# Fitting a minibinder to a Knr4/Smi1-like domain

How can a small protein hold on to a surface that mixes exposed hydrocarbon with charge? Covering nonpolar side chains is usually profitable, but any charged group covered along the way loses water and needs a new partner. That is the problem posed by this site on a Knr4/Smi1-like domain-containing protein from Bacillota, where aromatic and aliphatic residues lie beside an arginine and several carboxylates.

Target sequence: MADFKFINNGENKIYNLSEEEILKAEDRMGIRFPDDLRQLYLEVGYGFIKEPSNNAINRIMGPGTVANVKLREGVFEFDPDLDELDEEDKLIFFEVNEGIYISLDLKLPNNPVFYFDTQIADSLEDFLKKFINDNEYYIDLE

Starting binder, 86 residues: MRRRRRLRRRREYREARRIIRSLINNVDNEEEFDFVRALLKALRLAEDDDFDLEDYRRWRDYLYREPDDERFKRILRALRILAAER

Folding the sequences together gives this model.
């Protein structure tokens, strides 16, 4: 079982959410959130990772925003950065800067984390630990 | 093909960028953040001559239905500056 308590470190801007918000988003999308992401939402919430970096955003999207992205609804309807992403088997959950998206693979049991077609972490917990340590670690993995 | 400038003047472009950056750093919730972040993307696309005015107009019209928030009025001003380069 993953441990996400390190996210709630007093410097990040974290919002609580309810199980109802998670279930509503799952109903909209017609899929369930991966277990680790659901655990993150219930244990910590969602929001913004603060730290010294050049990234403008660094956020864990809330369930409603994840659903809006998956469905191309709201402000994401005209987002050309989404046109380049393969999402049939992935779920976007994290935004580094506007239009720079990170996703969870939905087919593999541990839900590895991807930037475009590159696996950048073995799990959600692995990603968040690496990212908090170095917000730019994902850029040059090849 | 000729690349068109999207912004009329350097001062107006700097003002639009400053307004949008100020809003994105001071939002109170994710829905507001998502909108302000979409405006930052619109600014970036306009700089690269990739901005589709029809996509943008839909969001302008949505904001018009929410007229009472001074932050959204400032967003609309920034967007008008970007559109005036057309």
């Amino acid at each position: 079982m993953a441990d996400f308590k390190f996210i709630n470190n007093g410097e990040n801007k974290i919002y609580n959410l309810s199980e109802e918000e998670i279930l509503k988003a799952e109903d909209r999308m017609g899929i369930r959130f991966p277990d680790d992401l659901r655990q993150l939402y219930l244990e910590v919430g969602y929001g913004f990772i603060k730290e010294p970096s050049n990234n403008a955003i660094n956020r864990i999207m809330g369930p409603g925003t994840v659903a809006n992205v998956k469905l191309r609804e709201g402000v994401f309807e005209f987002d050309p950065d989404l046109d380049e992403l393969d999402e049939e088997d992935k779920l976007i959950f994290f935004e580094v800067n506007e239009g720079i998206y990170i996703s969870l693979d939905l087919k593999l049991p541990n839900n590895p984390v991807f930037y475009f077609d590159t696996q950048i972490a073995d799990s959600l917990e692995d990603f968040l630990k690496k990212f908090i340590n170095d917000n730019e670690y994902y850029i040059d993995l090849e | 093909m000729r690349r068109r400038r999207r912004l009329r003047r350097r001062r107006e472009y700097r003002e639009a960028r400053r307004i949008i950056r100020s809003l994105i750093n001071n939002v109170d919730n994710e829905e507001e953040f998502d909108f302000v972040r979409a405006l930052l993307k619109a600014l970036r696309l306009a700089e690269d001559d990739d901005f589709d005015l029809e996509d943008y107009r839909r969001w302008r019209d949505y904001l018009y239905r929410e007229p009472d928030d001074e932050r959204f009025k400032r967003i609309l001003r920034a967007l008008r500056i970007l559109a005036a380069e057309r």

Every structure and binding effect described here is predicted by computer, and none is measured in a laboratory.

The binder lays its second helix across the site, with its first and third helices alongside. All substitutions are in the binder, and each trial is compared with the parent, the best design up to that point.

## Trial 1: Arg17 to His, Asp52 to Asn

Q: Arg17 in the first helix and Asp52 in a loop have no lasting contact with the target. What follows from removing their charges?

A: The pair is strongly favored by the calculation and becomes the parent. Neither new residue engages the target. Elsewhere, binder Asp34, Arg44 and Tyr62 gain packing against target Thr65, Glu98 and Phe78, respectively, while Arg44 loses its salt bridge to Asp81. These shifts do not readily explain so large a gain.

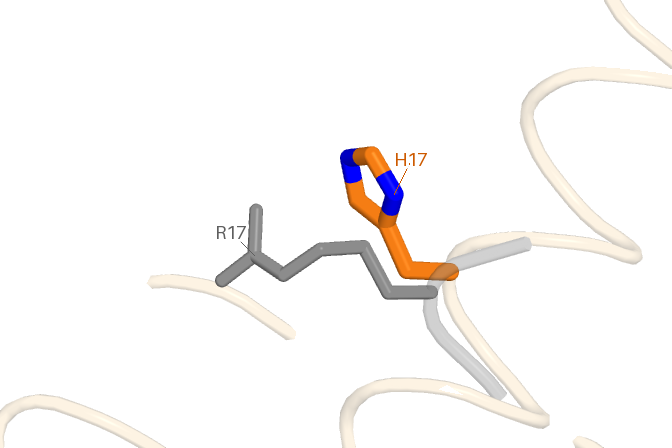
Arg17 to His, with no target residue near enough to draw; close-ups show old side chains in gray, new ones in orange and target residues in blue. Here and below, any dashes link polar atoms that lie close in one sampled model; some don't hold up in repeat predictions, and the text doesn't count them.

## Trial 2: Phe33 to Ile, Asp55 to Ala

Q: Phe33, in the second helix, rests against target Phe48, Ile57 and Arg59, while Asp55 in the third helix has no steady partner. How do two smaller side chains fare?

A: They are strongly disfavored by the calculation, which can no longer place the binder reliably. Losing the aromatic ring is a plausible cause, though Ala55 may contribute.

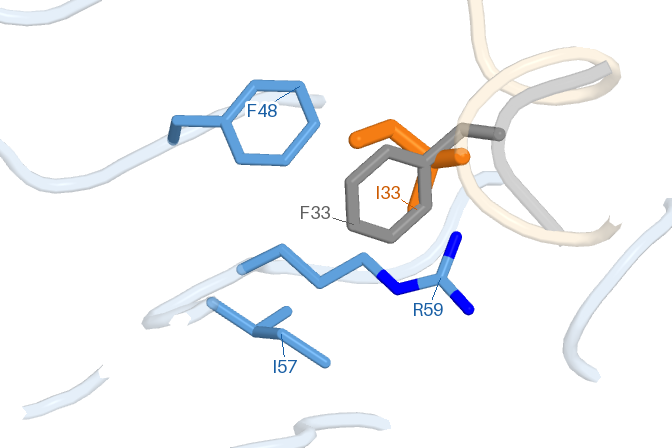
Phe33 to Ile, with target Phe48, Ile57 and Arg59.

## Trial 3: Phe33 to Trp, Arg37 to Lys, Arg44 to His

Q: Along the same helix as Phe33, Arg37 forms salt bridges with target Asp79 and Glu95, hydrogen-bonds to Tyr101 and lies against Ile57, Phe76 and Glu98. Arg44 pairs with target Glu98. What happens when all three change?

A: The calculation strongly disfavors the set, and the binding geometry becomes uncertain. Lysine lacks arginine's broad hydrogen-bonding head, histidine is mostly uncharged and tryptophan is bulky, so any of them could be responsible.

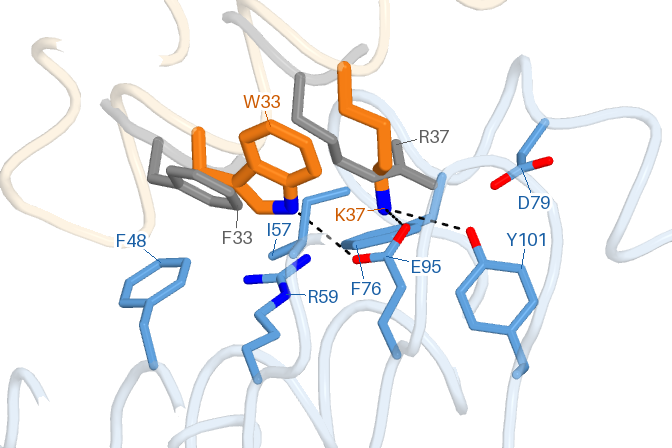
Arg37 to Lys and Phe33 to Trp, with target Phe48, Ile57, Arg59, Phe76, Asp79, Glu95 and Tyr101.

## Trial 4: Asn25 to Ala, Phe33 to Ile

Q: Asn25, in the first helix, holds nothing on the target. What if it becomes alanine while Phe33 gives up the ring that meets target Phe48, Ile57 and Arg59?

A: This design is disfavored by the calculation. Ile33 keeps target Phe48 and Arg59 but trades Ile57 for Tyr15, and Ala25 makes a backbone hydrogen bond to Lys13. Binder Glu30 loses its salt bridge to target Arg59, suggesting that the helix sits differently without the ring.

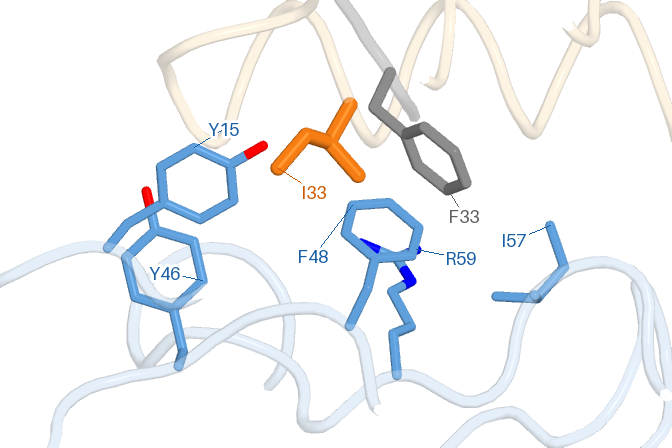
Phe33 to Ile, with target Tyr15, Tyr46, Phe48, Ile57 and Arg59.

## Trial 5: Phe33 to Trp, Ala38 to Tyr, Leu45 to Val

Q: Ala38 touches target Val75, and Leu45 touches target Pro80. What comes of enlarging Phe33 and Ala38 while shortening Leu45, all on the second helix?

A: The combination is strongly disfavored by the calculation. Trp33 retains the old contacts and adds target Glu95 and Glu98, and Tyr38 still meets Val75, but Val45 only grazes Pro80. Binder Asp34 loses its hold on target Thr65 and Phe76, so the added bulk may displace the helix.

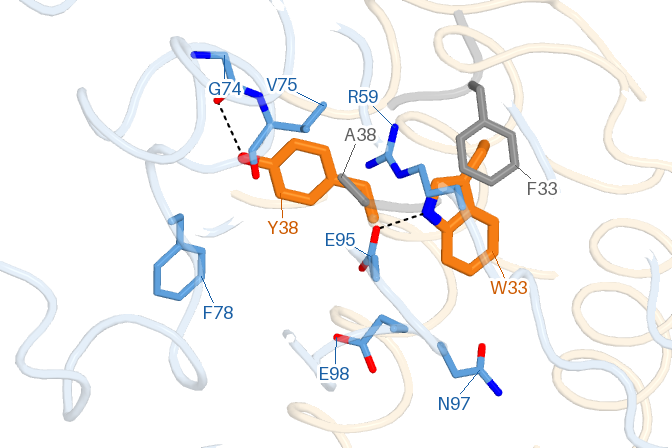
Phe33 to Trp and Ala38 to Tyr, with target Arg59, Gly74, Val75, Phe78, Glu95, Asn97 and Glu98.

## Trial 6: Phe33 to Ile, Arg58 to Gly

Q: Arg58, in the third helix, lies against target Phe78. How does the binder respond to losing this side chain along with the Phe33 ring?

A: The calculation disfavors the pair. The binder shifts, Ile33 keeps only target Phe48, and Gly58 merely brushes Val75 and Glu77. New salt bridges from binder Lys41 and Arg44 apparently cannot repay the lost packing, and glycine may also loosen the helix.

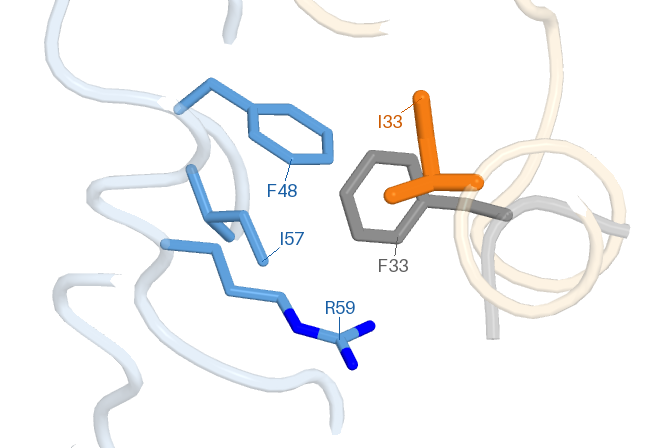
Phe33 to Ile, with target Phe48, Ile57 and Arg59.

## Trial 7: Arg21 to Thr, Glu30 to Asp, Leu40 to Gln

Q: Glu30, in the second helix, pairs with target Arg59, hydrogen-bonds to Thr65 and the Gly62 backbone, and rests on Tyr46 and Thr65. Leu40 touches target Glu98, and Arg21 grazes Asn54. What do these replacements bring?

A: They are strongly disfavored by the calculation. Asp30 preserves the polar bonds but no longer packs against target Thr65, while Thr21 and Gln40 have no steady partners. Lost packing may matter even when charge is conserved.

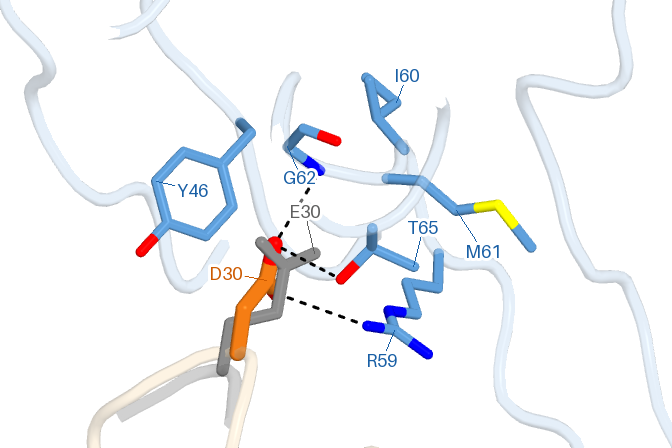
Glu30 to Asp, with target Tyr46, Arg59, Ile60, Met61, Gly62 and Thr65.

## Trial 8: Asp28 to Pro, Phe33 to Ile

Q: Asp28 sits in the loop before the second helix, without a steady target contact. How does proline there combine with isoleucine in place of the interfacial Phe33?

A: The result is strongly disfavored by the calculation, and no dependable placement emerges. Proline restricts the backbone and could compound the loss of the ring, but there are no reliable contacts to check.

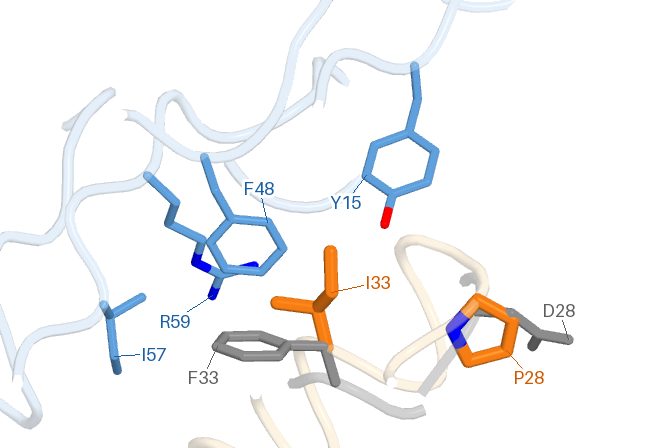
Phe33 to Ile and Asp28 to Pro, with target Tyr15, Phe48, Ile57 and Arg59.

## Trial 9: Glu30 to Asp, Lys41 to Trp, Leu45 to Arg

Q: Lys41, in the second helix, pairs with target Asp81 and lies along Asp79 and Glu98, while Leu45 covers Pro80. What if their charged and nonpolar roles are swapped as Glu30, beside target Arg59, is shortened?

A: The calculation strongly disfavors this arrangement. Trp41 reaches target Phe78, Pro80 and Glu98 and hydrogen-bonds to Asp81. Arg45 pairs with Asp81 but leaves Pro80, and Asp30 again loses packing on Thr65. A large ring may suit this acidic patch poorly, although no substitution is isolated.

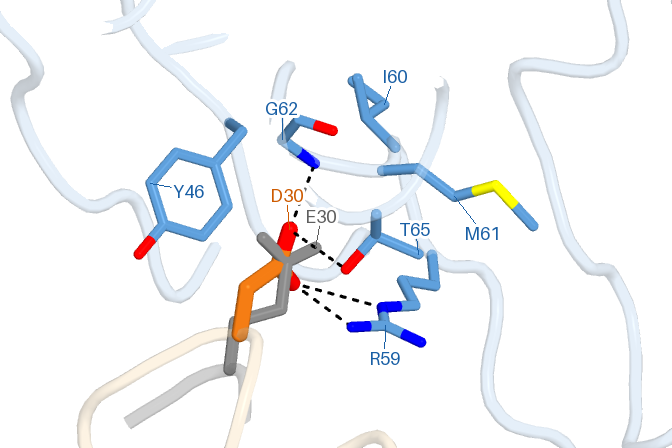
Glu30 to Asp, with target Tyr46, Arg59, Ile60, Met61, Gly62 and Thr65.

## Trial 10: Phe33 to Leu, Arg58 to Asp

Q: Phe33 meets target Phe48, Ile57 and Arg59, and Arg58 meets target Phe78. How do leucine and aspartate serve in their places?

A: Together they are strongly disfavored by the calculation. Leu33 misses target Ile57, Asp58 only skims Val75, and binder Asp34 parts from target Thr65 and Phe76. Leucine probably fills the space less well, and aspartate brings negative charge toward an already acidic loop.

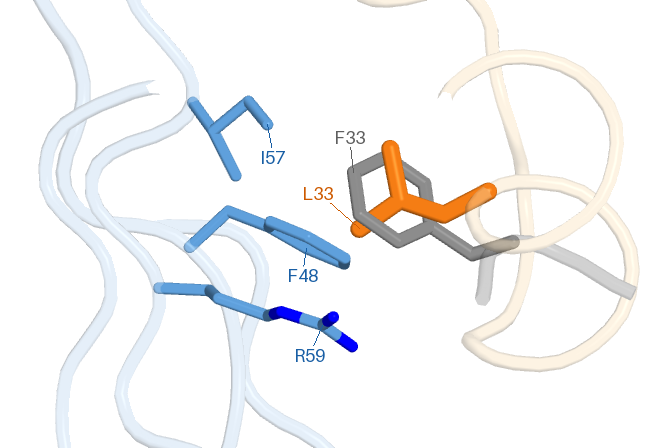
Phe33 to Leu, with target Phe48, Ile57 and Arg59.

## Trial 11: Ile24 to Leu, Tyr62 to Lys

Q: Ile24, in the first helix, makes no lasting target contact. Tyr62, in the third, lies against target Gly74, Val75 and Phe78. What is the effect of leucine and lysine here?

A: The pair is favored by the calculation and carried forward. Lys62 forms a salt bridge with target Glu77, while Leu24 stays clear of the target. Binder Lys41 and Arg44 also gain salt bridges, to target Glu98 and Asp81 respectively. Better charge matching is a likely reason, though Leu24 could help indirectly.

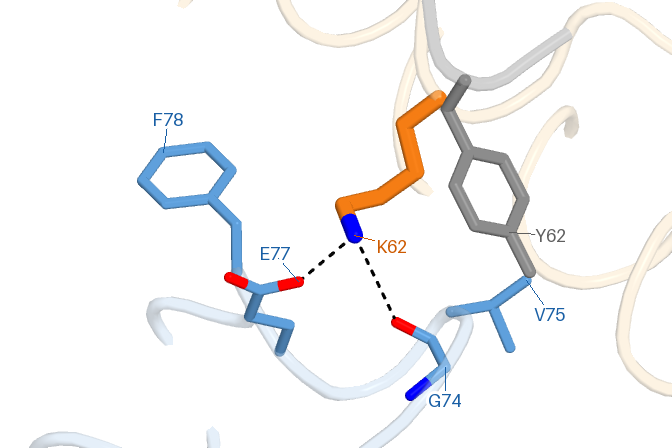
Tyr62 to Lys, with target Gly74, Val75, Glu77 and Phe78.

## Trial 12: Glu30 to Asn, Asp34 to Glu

Q: Glu30 and Asp34, a helical turn apart, both pair with target Arg59 and hydrogen-bond to Thr65, and Asp34 also touches Phe76. What if one is neutralized and the other lengthened?

A: The change is strongly disfavored by the calculation. Asn30 retains only its contact with target Tyr46, while Glu34 keeps its polar bonds but loses Phe76. The loss of the polar network at position 30 is the likeliest cost.

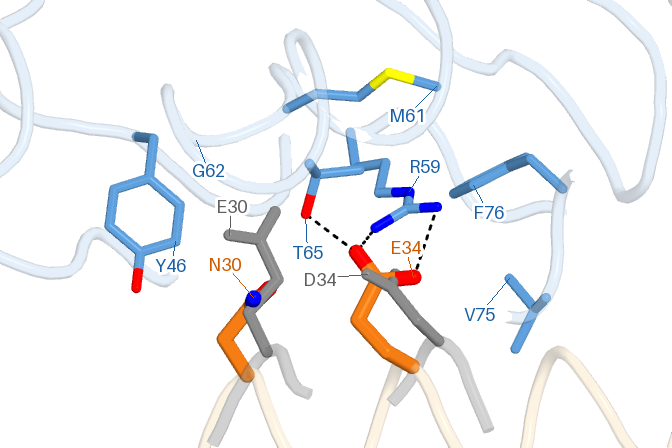
Asp34 to Glu and Glu30 to Asn, with target Tyr46, Arg59, Met61, Gly62, Thr65, Val75 and Phe76.

## Trial 13: Arg21 to Ile, Trp59 to Ile, Pro67 to Ala

Q: Arg21 now touches target Asn55, Trp59 in the third helix touches target Phe78, and Pro67 sits in a loop without a partner. How does this trio of replacements fare?

A: The calculation favors it, making it the new parent. Ile21 only brushes target Ala56, Ile59 brushes Val75 and Phe78, and Ala67 stays unengaged. However, binder Asp55 gains target Pro80, and Lys62 gains Gly74 and Phe78. Removing the bulky indole may let the third helix settle, but the credit cannot be divided.

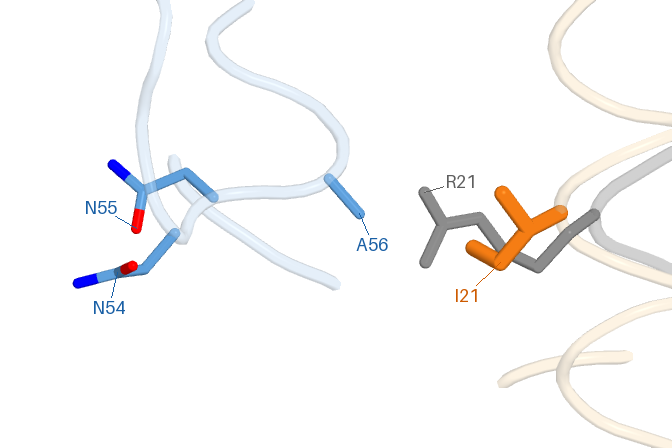
Arg21 to Ile, with target Asn54, Asn55 and Ala56.

## Trial 14: Asp28 to Pro, Phe33 to Ile

Q: Asp28 still has no steady partner, and Phe33 still meets target Phe48, Ile57 and Arg59. What do these substitutions do in the present parent?

A: Again they are strongly disfavored by the calculation. Pro28 grazes target Tyr15, and Ile33 exchanges Ile57 for Tyr15. Binder Glu30 loses its salt bridge to target Arg59, and Arg37 its packing on Glu95, which suggests a disturbance spreading along the helix.

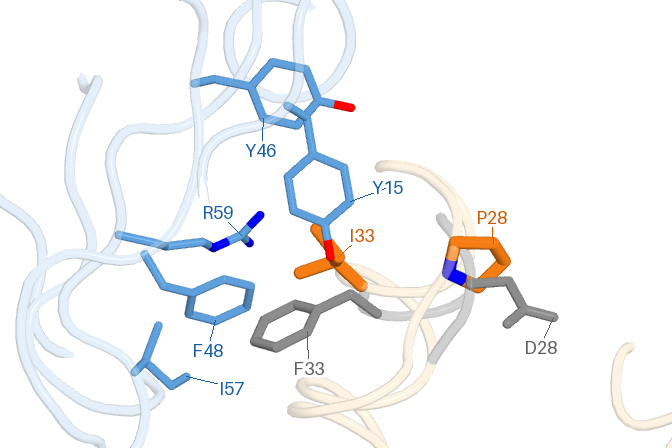
Phe33 to Ile and Asp28 to Pro, with target Tyr15, Tyr46, Phe48, Ile57 and Arg59.

## Trial 15: Arg4 to Glu, Asn26 to Glu

Q: Arg4 and Asn26 lie in the first helix, neither in steady contact with the target. Does negative charge there matter?

A: The calculation is essentially indifferent, and the parent stays. Neither glutamate engages the target, so both probably remain in water.

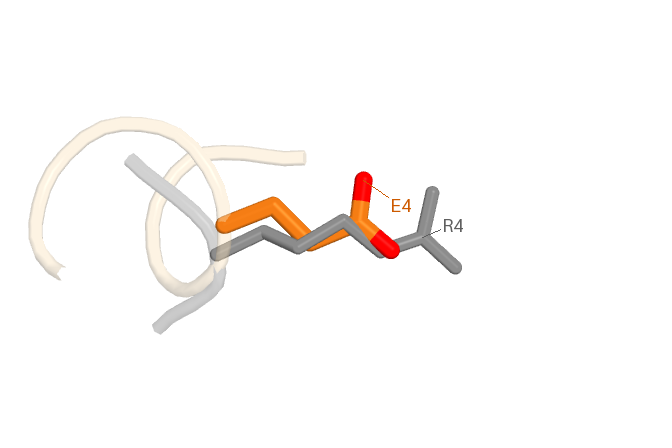
Arg4 to Glu, with no target residue near enough to draw.

## Trial 16: Asn26 to Glu, Glu54 to Arg

Q: Like Asn26, Glu54 in the third helix lacks a target partner. What happens when its charge is reversed and position 26 turns acidic?

A: The pair is neither favored nor disfavored by the calculation and is not kept. Both new residues stay off the interface, and a new contact between binder Leu63 and target Val75 brings no evident benefit.

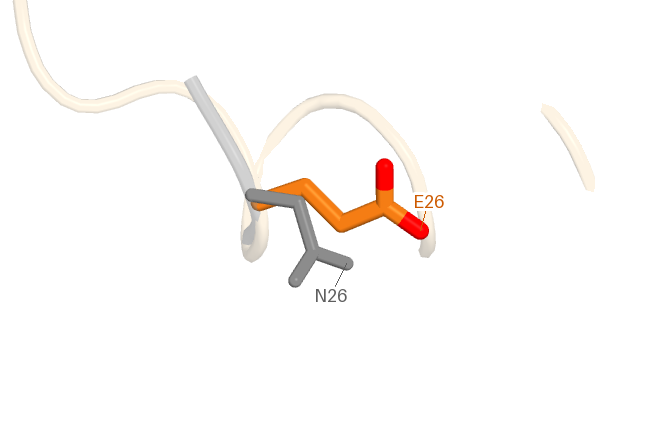
Asn26 to Glu, with no target residue within drawing range.

## Trial 17: Phe33 to Ile, Glu54 to Arg

Q: What if the unengaged Glu54 becomes arginine while isoleucine replaces Phe33 against target Phe48, Ile57 and Arg59?

A: This pairing is strongly disfavored by the calculation. Arg54 finds no partner, and Ile33 again swaps target Ile57 for Tyr15. Binder Glu30 and Arg37 lose their salt bridges to target Arg59 and Glu98, respectively. Since Arg54 is tolerated in trial 16, Ile33 is the probable cause.

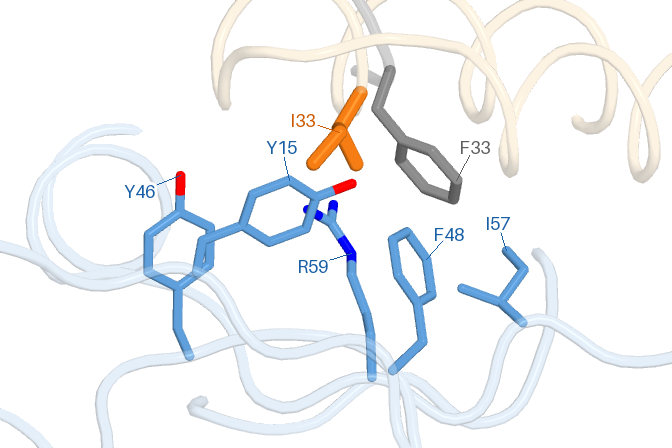
Phe33 to Ile, with target Tyr15, Tyr46, Phe48, Ile57 and Arg59.

## Trial 18: Asn25 to Ala, Asn26 to Glu

Q: Asn25 now grazes target Lys13, while Asn26 has no partner. What follows from replacing both?

A: The calculation shows no real preference, so the parent remains. Ala25 grazes target Lys13 just as lightly, and Glu26 stays unengaged. These side chains seem to contribute little.

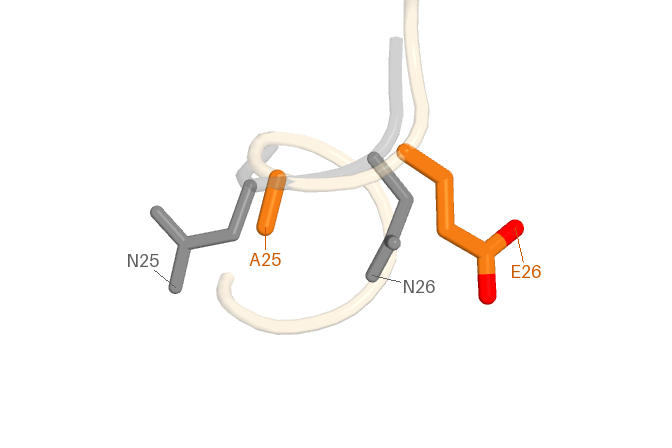
Asn25 to Ala and Asn26 to Glu, with no target residue near enough to draw.

## Trial 19: Phe33 to Ile, Lys62 to Tyr

Q: Lys62 pairs with target Glu77 and lies against Gly74 and Phe78. How does restoring tyrosine there combine with removing the Phe33 ring?

A: The design is disfavored by the calculation. Tyr62 touches only target Val75, and Ile33 once more trades Ile57 for Tyr15. Binder Glu30 loses its salt bridge to target Arg59, while Arg37 and Lys41 lose theirs to Glu98. Both substitutions plausibly contribute.

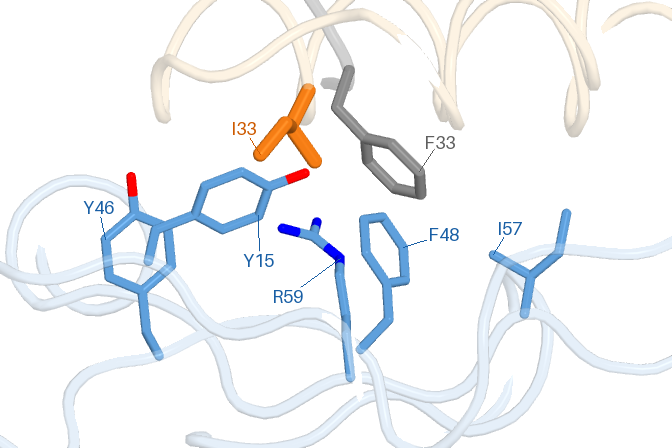
Phe33 to Ile, with target Tyr15, Tyr46, Phe48, Ile57 and Arg59.

## What this target wants

The best design comes from trial 13 and carries Arg17 to His, Arg21 to Ile, Ile24 to Leu, Asp52 to Asn, Trp59 to Ile, Tyr62 to Lys and Pro67 to Ala. It is strongly favored by the calculation over the starting binder, and its interface is predicted with confidence.

Final sequence: MRRRRRLRRRREYREAHRIIISLLNNVDNEEEFDFVRALLKALRLAEDDDFNLEDYRRIRDKLYREADDERFKRILRALRILAAER

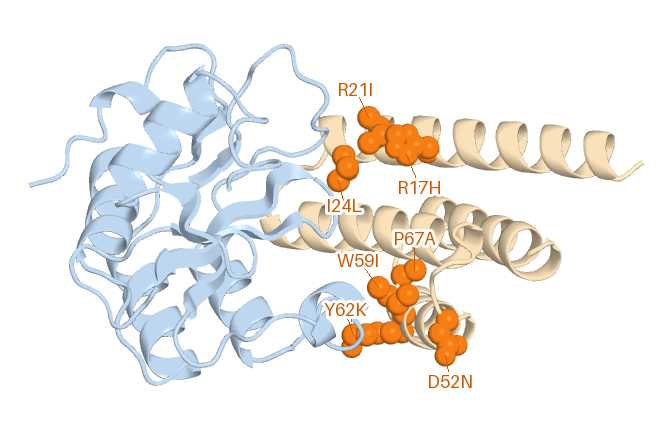
The final complex, with the target in pale blue, the binder in pale orange and side chains that differ from the start as orange spheres.

The predictions favor keeping the second helix as the core of the interface. Binder Glu30 and Asp34 supply carboxylates for target Arg59 and Thr65, and Phe33 spans target Phe48, Ile57 and Arg59. Binder Arg37, Lys41 and Arg44 offer long, positive side chains to target Asp79, Asp81, Glu95 and Glu98. Binder Ala38, Leu40 and Leu45 add nonpolar contact with target Val75, Glu98 and Pro80, respectively.

Around this core, the predictions favor designs with Arg58 against target Phe78, isoleucine at binder position 59 and Lys62 paired with target Glu77. Binder positions 4, 25, 26 and 54 appear tolerant.

The changes to avoid, by these predictions, are replacing Phe33 with isoleucine, leucine or tryptophan, shortening or neutralizing Glu30, and stripping positive charge from the residues facing the acidic patch. Because substitutions always come in groups here, each preference is an inference, best supported for Phe33.